# Binding a charged helical surface on a bacterial transmembrane protein

This site mixes two kinds of chemistry. Its helices expose a few nonpolar side chains among aspartates, glutamates, lysines and arginines, so a binder has to cover hydrocarbon while leaving nearby charges either paired or in water. The target is a bacterial transmembrane protein, possibly a single domain of it, and the binder is a 63-residue miniprotein.

Target sequence: MNNYVVAPDTIVEFWWDAGSEKWFSKDEAFDETVRSRFLDIYEQAAEGHLDDWIEEPTGALALVILLDQFPRNMFRGTPRAYATDEKAKKIGLVALERGDHETVSEEINQFLAMPLMHSEDLVDQDACVMWMERVGTEQNIEYAKHHRDIIARFGRFPHRNAVLGRQSTEAEMDYLREGGYSG

Starting binder: MTREEVLELVREEAERDGWEFFIRKTIERDRGTAVSIYVIKGDDERSQVALFLANGNFRVIKL

Folding the sequences together gives this model.
């Protein structure tokens, strides 16, 4: 293992090279790869030690991937998977509002908005739809609207209730039983 | 309000709460300007960003 500093480009290139097949599926071997390579740098990001990465577009994107995406691979099925969502959201919004999406690849810039899609706040969900209409594919827009509809209906993501120790309402249980969105 | 006036308010708020305030970098883009800030109190170091949007609005984000 290389013990030198992990650069923002390393994270962005790793995620890009993994491609959509890995981005949107559960793969235990891929999860272990993310954990073995990036857990230490993730903890540095979570503690604020890499906050100056926000100063460059690639750095901001790397932080969002590291704080929003990698925990979902590394800590799947635990509350820790969501622990840095708010920080990732703040960084992604800074990047989007200052125009970083105009300087990165169209396909990867969707990840700047992904923390908004993960929010249980309807205002953030509205913002996600708006940003995906600007930076995302047609499929991204459909997913954003789908996530927004869940939050509009329930005020939260029912699939997270068990992991977060939240009691589901009867409506949420019916939704989950009918094959509703599970993450 | 000007950028300088906003940054002075952010500095005053930080210093009122016991933090030393530093501007790390100013990042100018067509859609707006981001000022990267760090604040220090003892061993505790935190980051903020002040965004100055093209529409004249501003936001201060504490990371």
């Amino acid at each position: 293992m290389n013990n030198y500093v992990v650069a923002p480009d390393t994270i962005v290139e790793f995620w890009w090279d993994a491609g959509s097949e890995k981005w949107f599926s559960k793969d235990e071997a891929f999860d272990e790869t993310v954990r073995s390579r990036f857990l230490d740098i993730y903890e540095q990001a979570a503690e604020g030690h890499l906050d100056d990465w926000i100063e460059e577009p690639t750095g901001a994107l790397a932080l969002v991937i590291l704080l929003d995406q990698f925990p979902r691979n590394m800590f799947r099925g635990t509350p820790r998977a969501y622990a840095t969502d708010e920080k990732a959201k703040k960084i992604g919004l800074v990047a989007l509002e200052r125009g970083d999406h105009e300087t990165v690849s169209e396909e990867i810039n969707q990840f700047l908005a992904m923390p908004l899609m993960h929010s249980e706040d309807l205002v953030d969900q509205d913002a996600c739809v708006m940003w995906m209409e600007r930076v995302g594919t047609e499929q991204n827009i459909e997913y954003a609207k789908h996530h927004r509809d869940i939050i509009a209906r329930f005020g939260r993501f029912p699939h997270r209730n068990a992991v977060l120790g939240r009691q589901s309402t009867e409506a949420e249980m019916d939704y989950l039983r009918e094959g509703g969105y599970s993450g | 309000m000007t950028r300088e006036e906003v940054l002075e308010l952010v500095r005053e708020e930080a210093e009122r709460d016991g933090w030393e305030f530093f501007i790390r970098k100013t990042i100018e883009r067509d859609r707006g300007t981001a000022v990267s800030i760090y604040v220090i109190k003892g061993d505790d170091e935190r980051s903020q960003v002040a965004l100055f949007l093209a529409n004249g609005n501003f936001r201060v984000i504490k990371l």

The binder presents four strands. The first two lie against the target's acidic Asp52, Glu55 and Glu56, while the third and fourth, with the C-terminal residue, reach the target's Asp51, Ile54, Lys90, Val94 and Glu97. All structures and binding changes here are computed predictions, not measurements. Each variant makes one substitution in the working design, the best binder up to that point, and is compared with it.

## The C-terminus and the first two strands

The first variant puts phenylalanine in place of the binder's Leu63, which rests against target Asp51 and Ile54. This is predicted to make it a far looser binder than the starting design. No reliable bound arrangement emerges, so there are no new contacts to interpret. The rigid ring may fit poorly where leucine sits, and leucine stays.

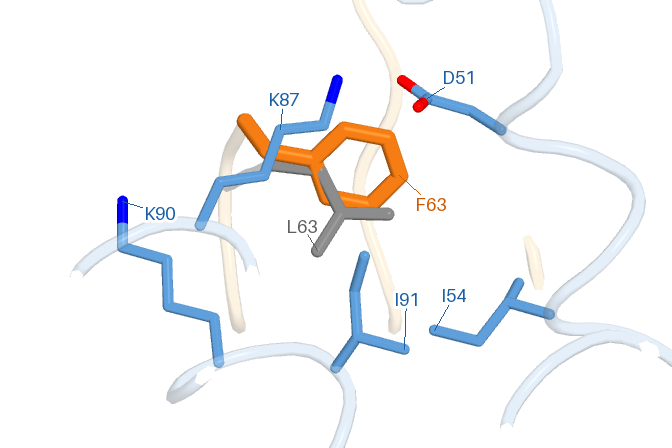
Phenylalanine (orange) in place of Leu63 (gray), laid onto the earlier pose, with target Asp51, Ile54, Lys87, Lys90 and Ile91 in blue. Here and below, any dashes link polar atoms that lie close in one sampled model; some don't hold up in repeat predictions, and the text doesn't count them.

Tyrosine in place of Gly32 adds a side chain on the binder's second strand, where there is no steady target contact. The substitution is predicted to render the binder more potent at binding. The ring lies against target Arg98, which binder Leu51 now also reaches. Binder Arg29 loses its closeness to that like charge and pairs with target Glu56. Aromatic rings pack well against arginine, which plausibly explains the gain, though the rearranged neighbours may contribute. Tyr32 enters the working design.

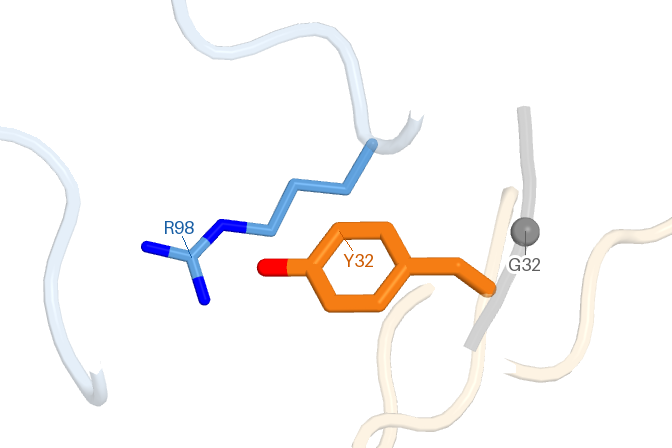
Tyrosine in place of Gly32, with target Arg98.

On the binder's first strand, valine in place of Ile27 shortens a side chain that leans on target Glu55. Predicted binding is preserved. Valine only grazes the glutamate, suggesting that the extra reach of isoleucine is worth little. The working design retains Ile27.

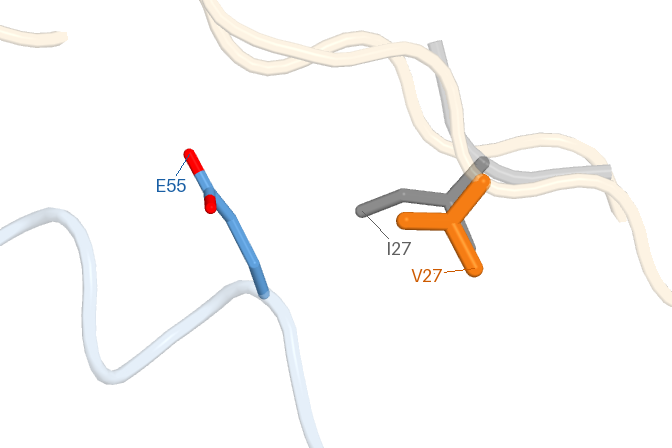
Valine in place of Ile27, with target Glu55.

Glycine in place of the binder's Leu63 removes a side chain that, in the current working design, touches target Asp51, Ile54 and Ile91. This variant is expected to bind the target far worse. The binder shifts, the glycine backbone hydrogen-bonds to target Asp51, and contacts around target Asp52 and Glu55 turn from packing to polar pairing. These new bonds apparently cannot make up for the lost nonpolar contact, so leucine is kept.

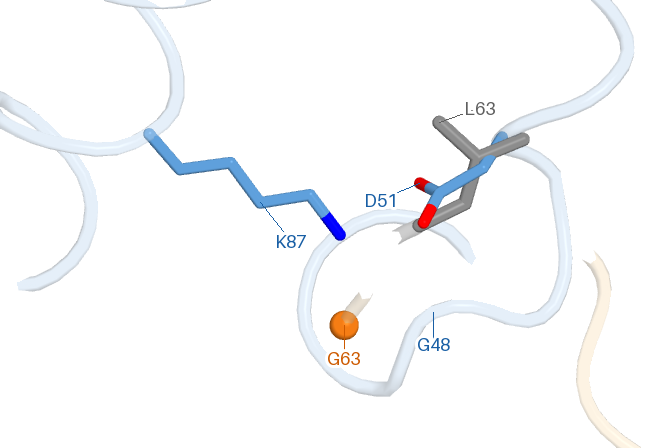
Glycine in place of Leu63, with the old binder laid onto the new pose beside target Gly48, Asp51 and Lys87.

## Along the target helix from Lys90 to Arg98

Glutamate in place of the binder's Tyr32 exchanges the ring on target Arg98 for a negative charge. Following this substitution, modelled binding is greatly reduced, and the binder has no dependable placement. Although glutamate could in principle pair with arginine, the position seems to value a broad ring over an opposite charge. Tyr32 stays.

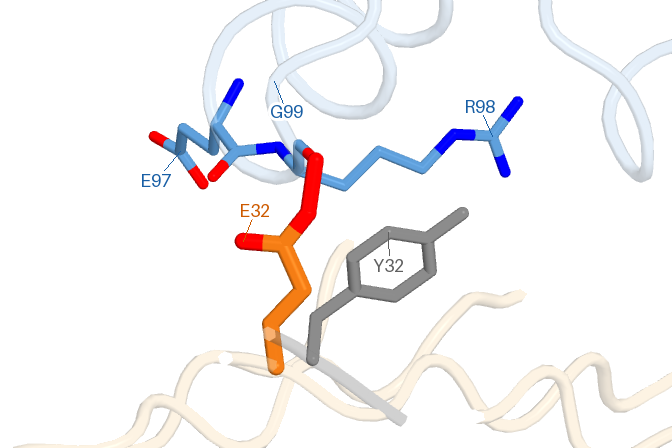
Glutamate in place of Tyr32, with target Glu97, Arg98 and Gly99.

The next variant has glutamine in place of Leu51, a third-strand binder residue lying against target Glu97 and Arg98. It is predicted to show much weaker binding than the working design. In a shifted pose, glutamine touches target Val94 and hydrogen-bonds to its backbone, while binder Arg24 loses its salt bridge to target Glu55. The position probably needs hydrocarbon against the nonpolar stems of its charged neighbours, and leucine remains.

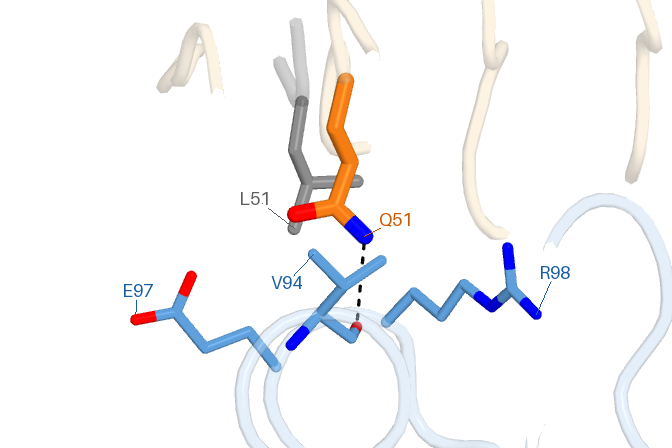
Glutamine in place of Leu51, with target Val94, Glu97 and Arg98.

Valine in place of Ile61 trims a fourth-strand binder residue that sits on target Lys90 and Val94. The prediction is a tighter binder. Valine touches the same residues, so the contacts do not explain the gain, although a smaller branched side chain may settle more easily against the helix. Val61 is carried forward alongside Tyr32.

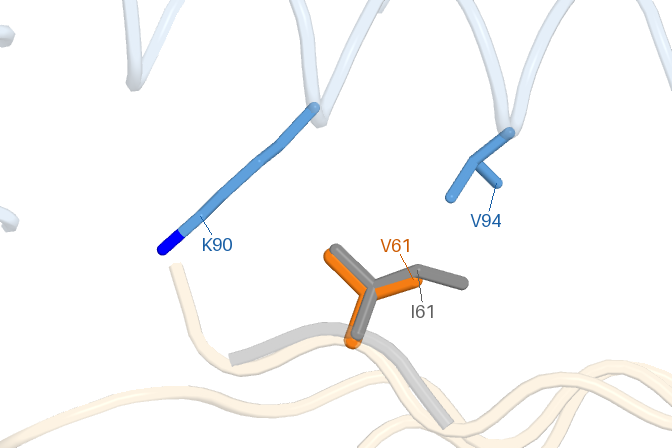
Valine in place of Ile61, with target Lys90 and Val94.

Arginine in place of the binder's Lys62 keeps the charge of a residue whose backbone hydrogen-bonds to target Lys90. As modelled, this renders the binder neither more nor less potent at binding. The same bond persists, and since it comes from the main chain, the choice between these side chains probably matters little. Lys62 is retained.

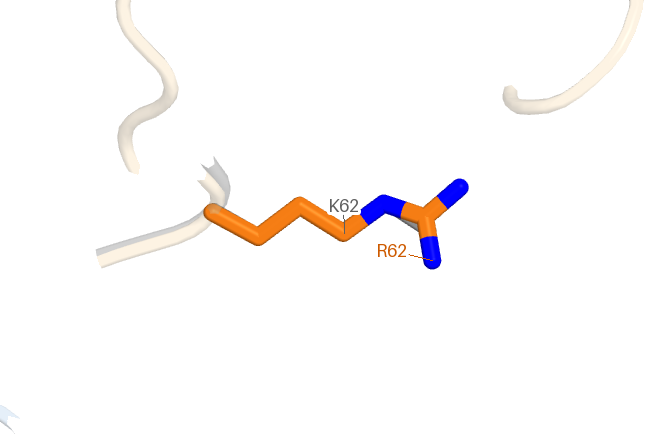
Arginine in place of Lys62, with no target residue near enough to be drawn.

## Around target Ile54 and Val94

Isoleucine in place of the binder's Leu63 moves the branch point of the side chain touching target Asp51 and Ile54. Computed binding is essentially unchanged. Isoleucine keeps the contact with target Ile54 and meets Lys87 and Ile91 instead of Asp51. Given the phenylalanine and glycine results, a medium-sized aliphatic group appears to matter more than its exact shape. Leu63 stays in the working design.

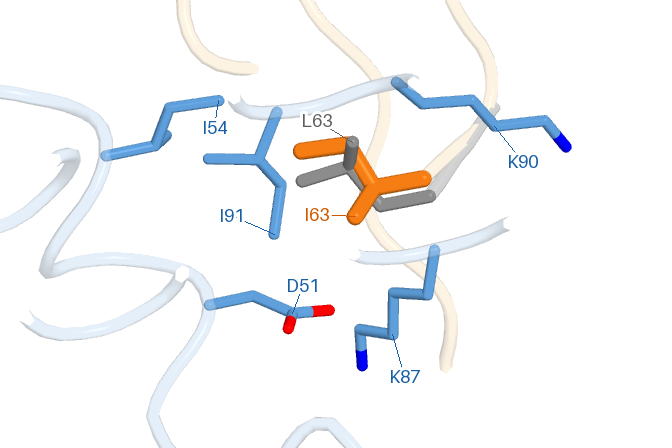
Isoleucine in place of Leu63, with target Asp51, Ile54, Lys87, Lys90 and Ile91.

Tryptophan in place of Arg29 puts a large ring on the binder's first strand, where arginine now only brushes target Glu56. This variant is predicted to bind the target far worse. The binder moves, tryptophan lands on target Ile54, Lys87, Lys90, Ile91 and Val94, and binder Leu51 leaves target Arg98. The ring may compete for the patch that the binder's C-terminal end normally covers, gaining local contact at the expense of the overall fit. Arg29 is kept.

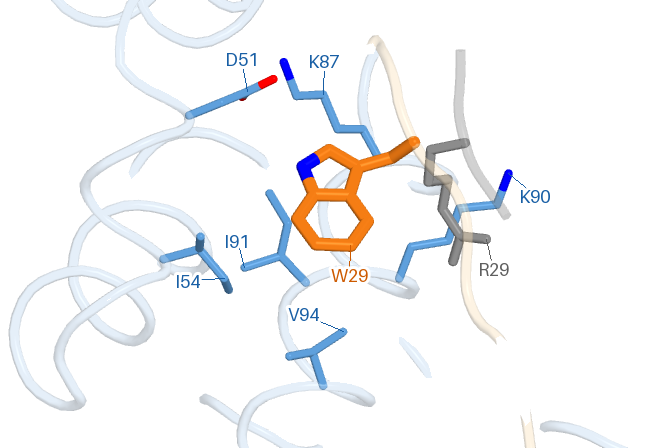
Tryptophan in place of Arg29, with the old binder laid onto the new pose near target Ile54, Lys87, Lys90, Ile91 and Val94.

Phenylalanine in place of the binder's Leu51 enlarges the nonpolar group against target Glu97 and Arg98. Following the change, predicted binding is reduced. The ring keeps target Arg98, gives up Glu97 and reaches Ile54 and Val94. Elsewhere some contacts form, but packing on target Asp52 and Glu55 is lost. The extra bulk may disturb how the sheet sits, though at less cost than the polarity of glutamine. Leucine again remains.

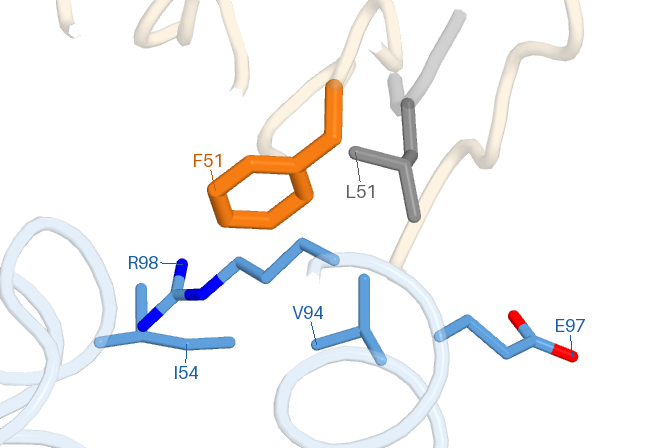
Phenylalanine in place of Leu51, with target Ile54, Val94, Glu97 and Arg98.

Histidine in place of the binder's Leu63 brings a polar ring to the contact with target Asp51 and Ile54. This variant is expected to show weaker binding than the working design. The pose shifts, with histidine lying against target Glu47 and Gly48 and hydrogen-bonding to the Glu47 backbone, while its own backbone bonds to target Asp51. Leaving target Ile54 probably costs more than these bonds return, and the substitution is dropped.

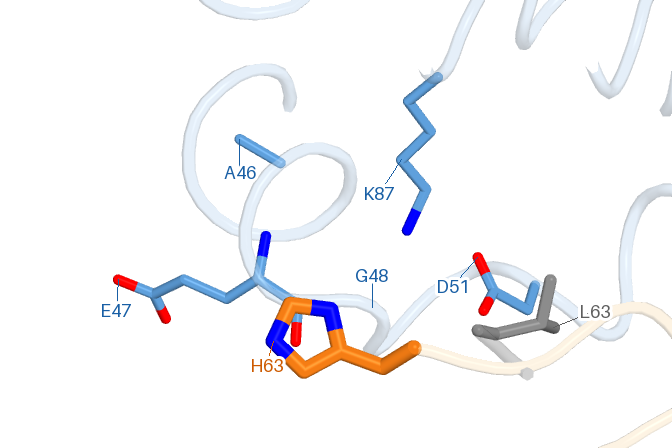
Histidine in place of Leu63, with the old binder laid onto the new pose near target Glu47, Gly48 and Asp51.

## The strands facing target Glu55 and Arg98

Isoleucine in place of the binder's Tyr32 offers target Arg98 a branched aliphatic group instead of the ring it lies against. As modelled, this makes a far looser binder. No trustworthy bound pose is found. Taken with the glutamate variant, the result suggests that neither charge nor nonpolar character alone can replace tyrosine's flat face. Tyr32 is retained.

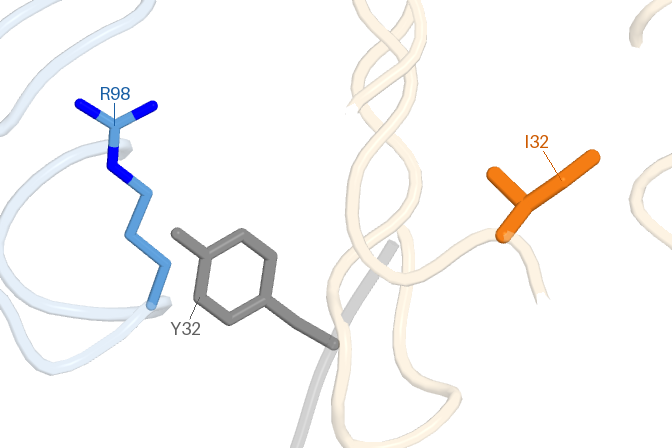
Isoleucine in place of Tyr32, laid onto the earlier pose, with target Arg98.

Alanine in place of Arg24 cuts back a first-strand binder residue that touches target Asp52 and forms a salt bridge with Glu55. In the prediction, this renders the binder less potent at binding. Alanine makes no lasting contact, and binder Ser36 loses both its hydrogen bond and its packing with target Glu55. Binder Lys25 pairs with that glutamate, but apparently does not compensate. Arg24, which may steady this whole polar cluster, stays.

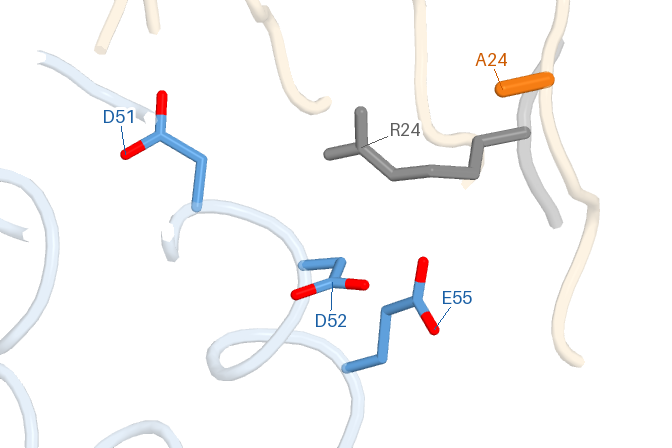
Alanine in place of Arg24, with target Asp51, Asp52 and Glu55.

Leucine in place of Ala34 lengthens a second-strand binder residue that has no steady contact with the target. Modelled binding is improved. Leucine reaches both Glu55 and Arg98 of the target, probably filling space between their hydrocarbon stems without adding another charge. Leu34 joins the working design.

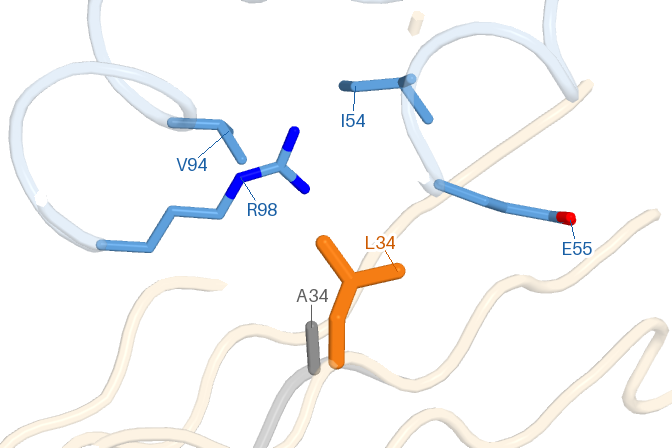
Leucine in place of Ala34, with target Ile54, Glu55, Val94 and Arg98.

## The whole interface

The best design of the series combines Tyr32, Leu34 and Val61. It is predicted to bind far better than the starting binder, and its interface is modelled with confidence.

Final binder: MTREEVLELVREEAERDGWEFFIRKTIERDRYTLVSIYVIKGDDERSQVALFLANGNFRVVKL

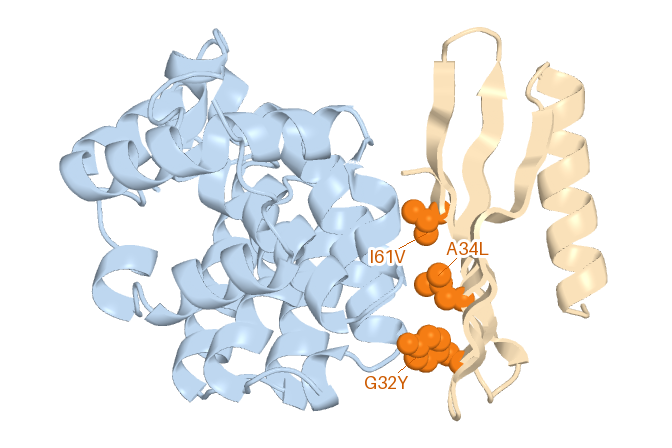
The final complex, with the target pale blue, the binder pale orange and the side chains that differ from the start as orange spheres.

The predictions favor closely sized aliphatic side chains across the target's nonpolar patch and the stems of its charged residues. On the binder, that means leucine at 34 and 51, valine at 61, and leucine or isoleucine at 63. Tyrosine is the best residue tried at binder position 32, where it joins Leu34 and Leu51 against target Arg98.

Around this packing, the predictions favor keeping binder Arg24 beside target Asp52 and Glu55. The final model also has salt bridges from binder Arg29, Arg31 and Arg59 to target Glu56, Glu102 and Glu97, respectively, and hydrogen bonds from binder Ser36 and Ser47 to target Glu55 and Asp51. Of these five binder positions, only 29 is probed by a variant. Binder positions 27 and 62 tolerate the conservative changes tried.

The substitutions to avoid, on predicted binding, are rings or glycine at binder position 63, glutamine or phenylalanine at 51, glutamate or isoleucine at 32, tryptophan at 29 and alanine at 24. New hydrogen bonds or broader contact bring no predicted benefit here when they come with a shift of the binder on the target.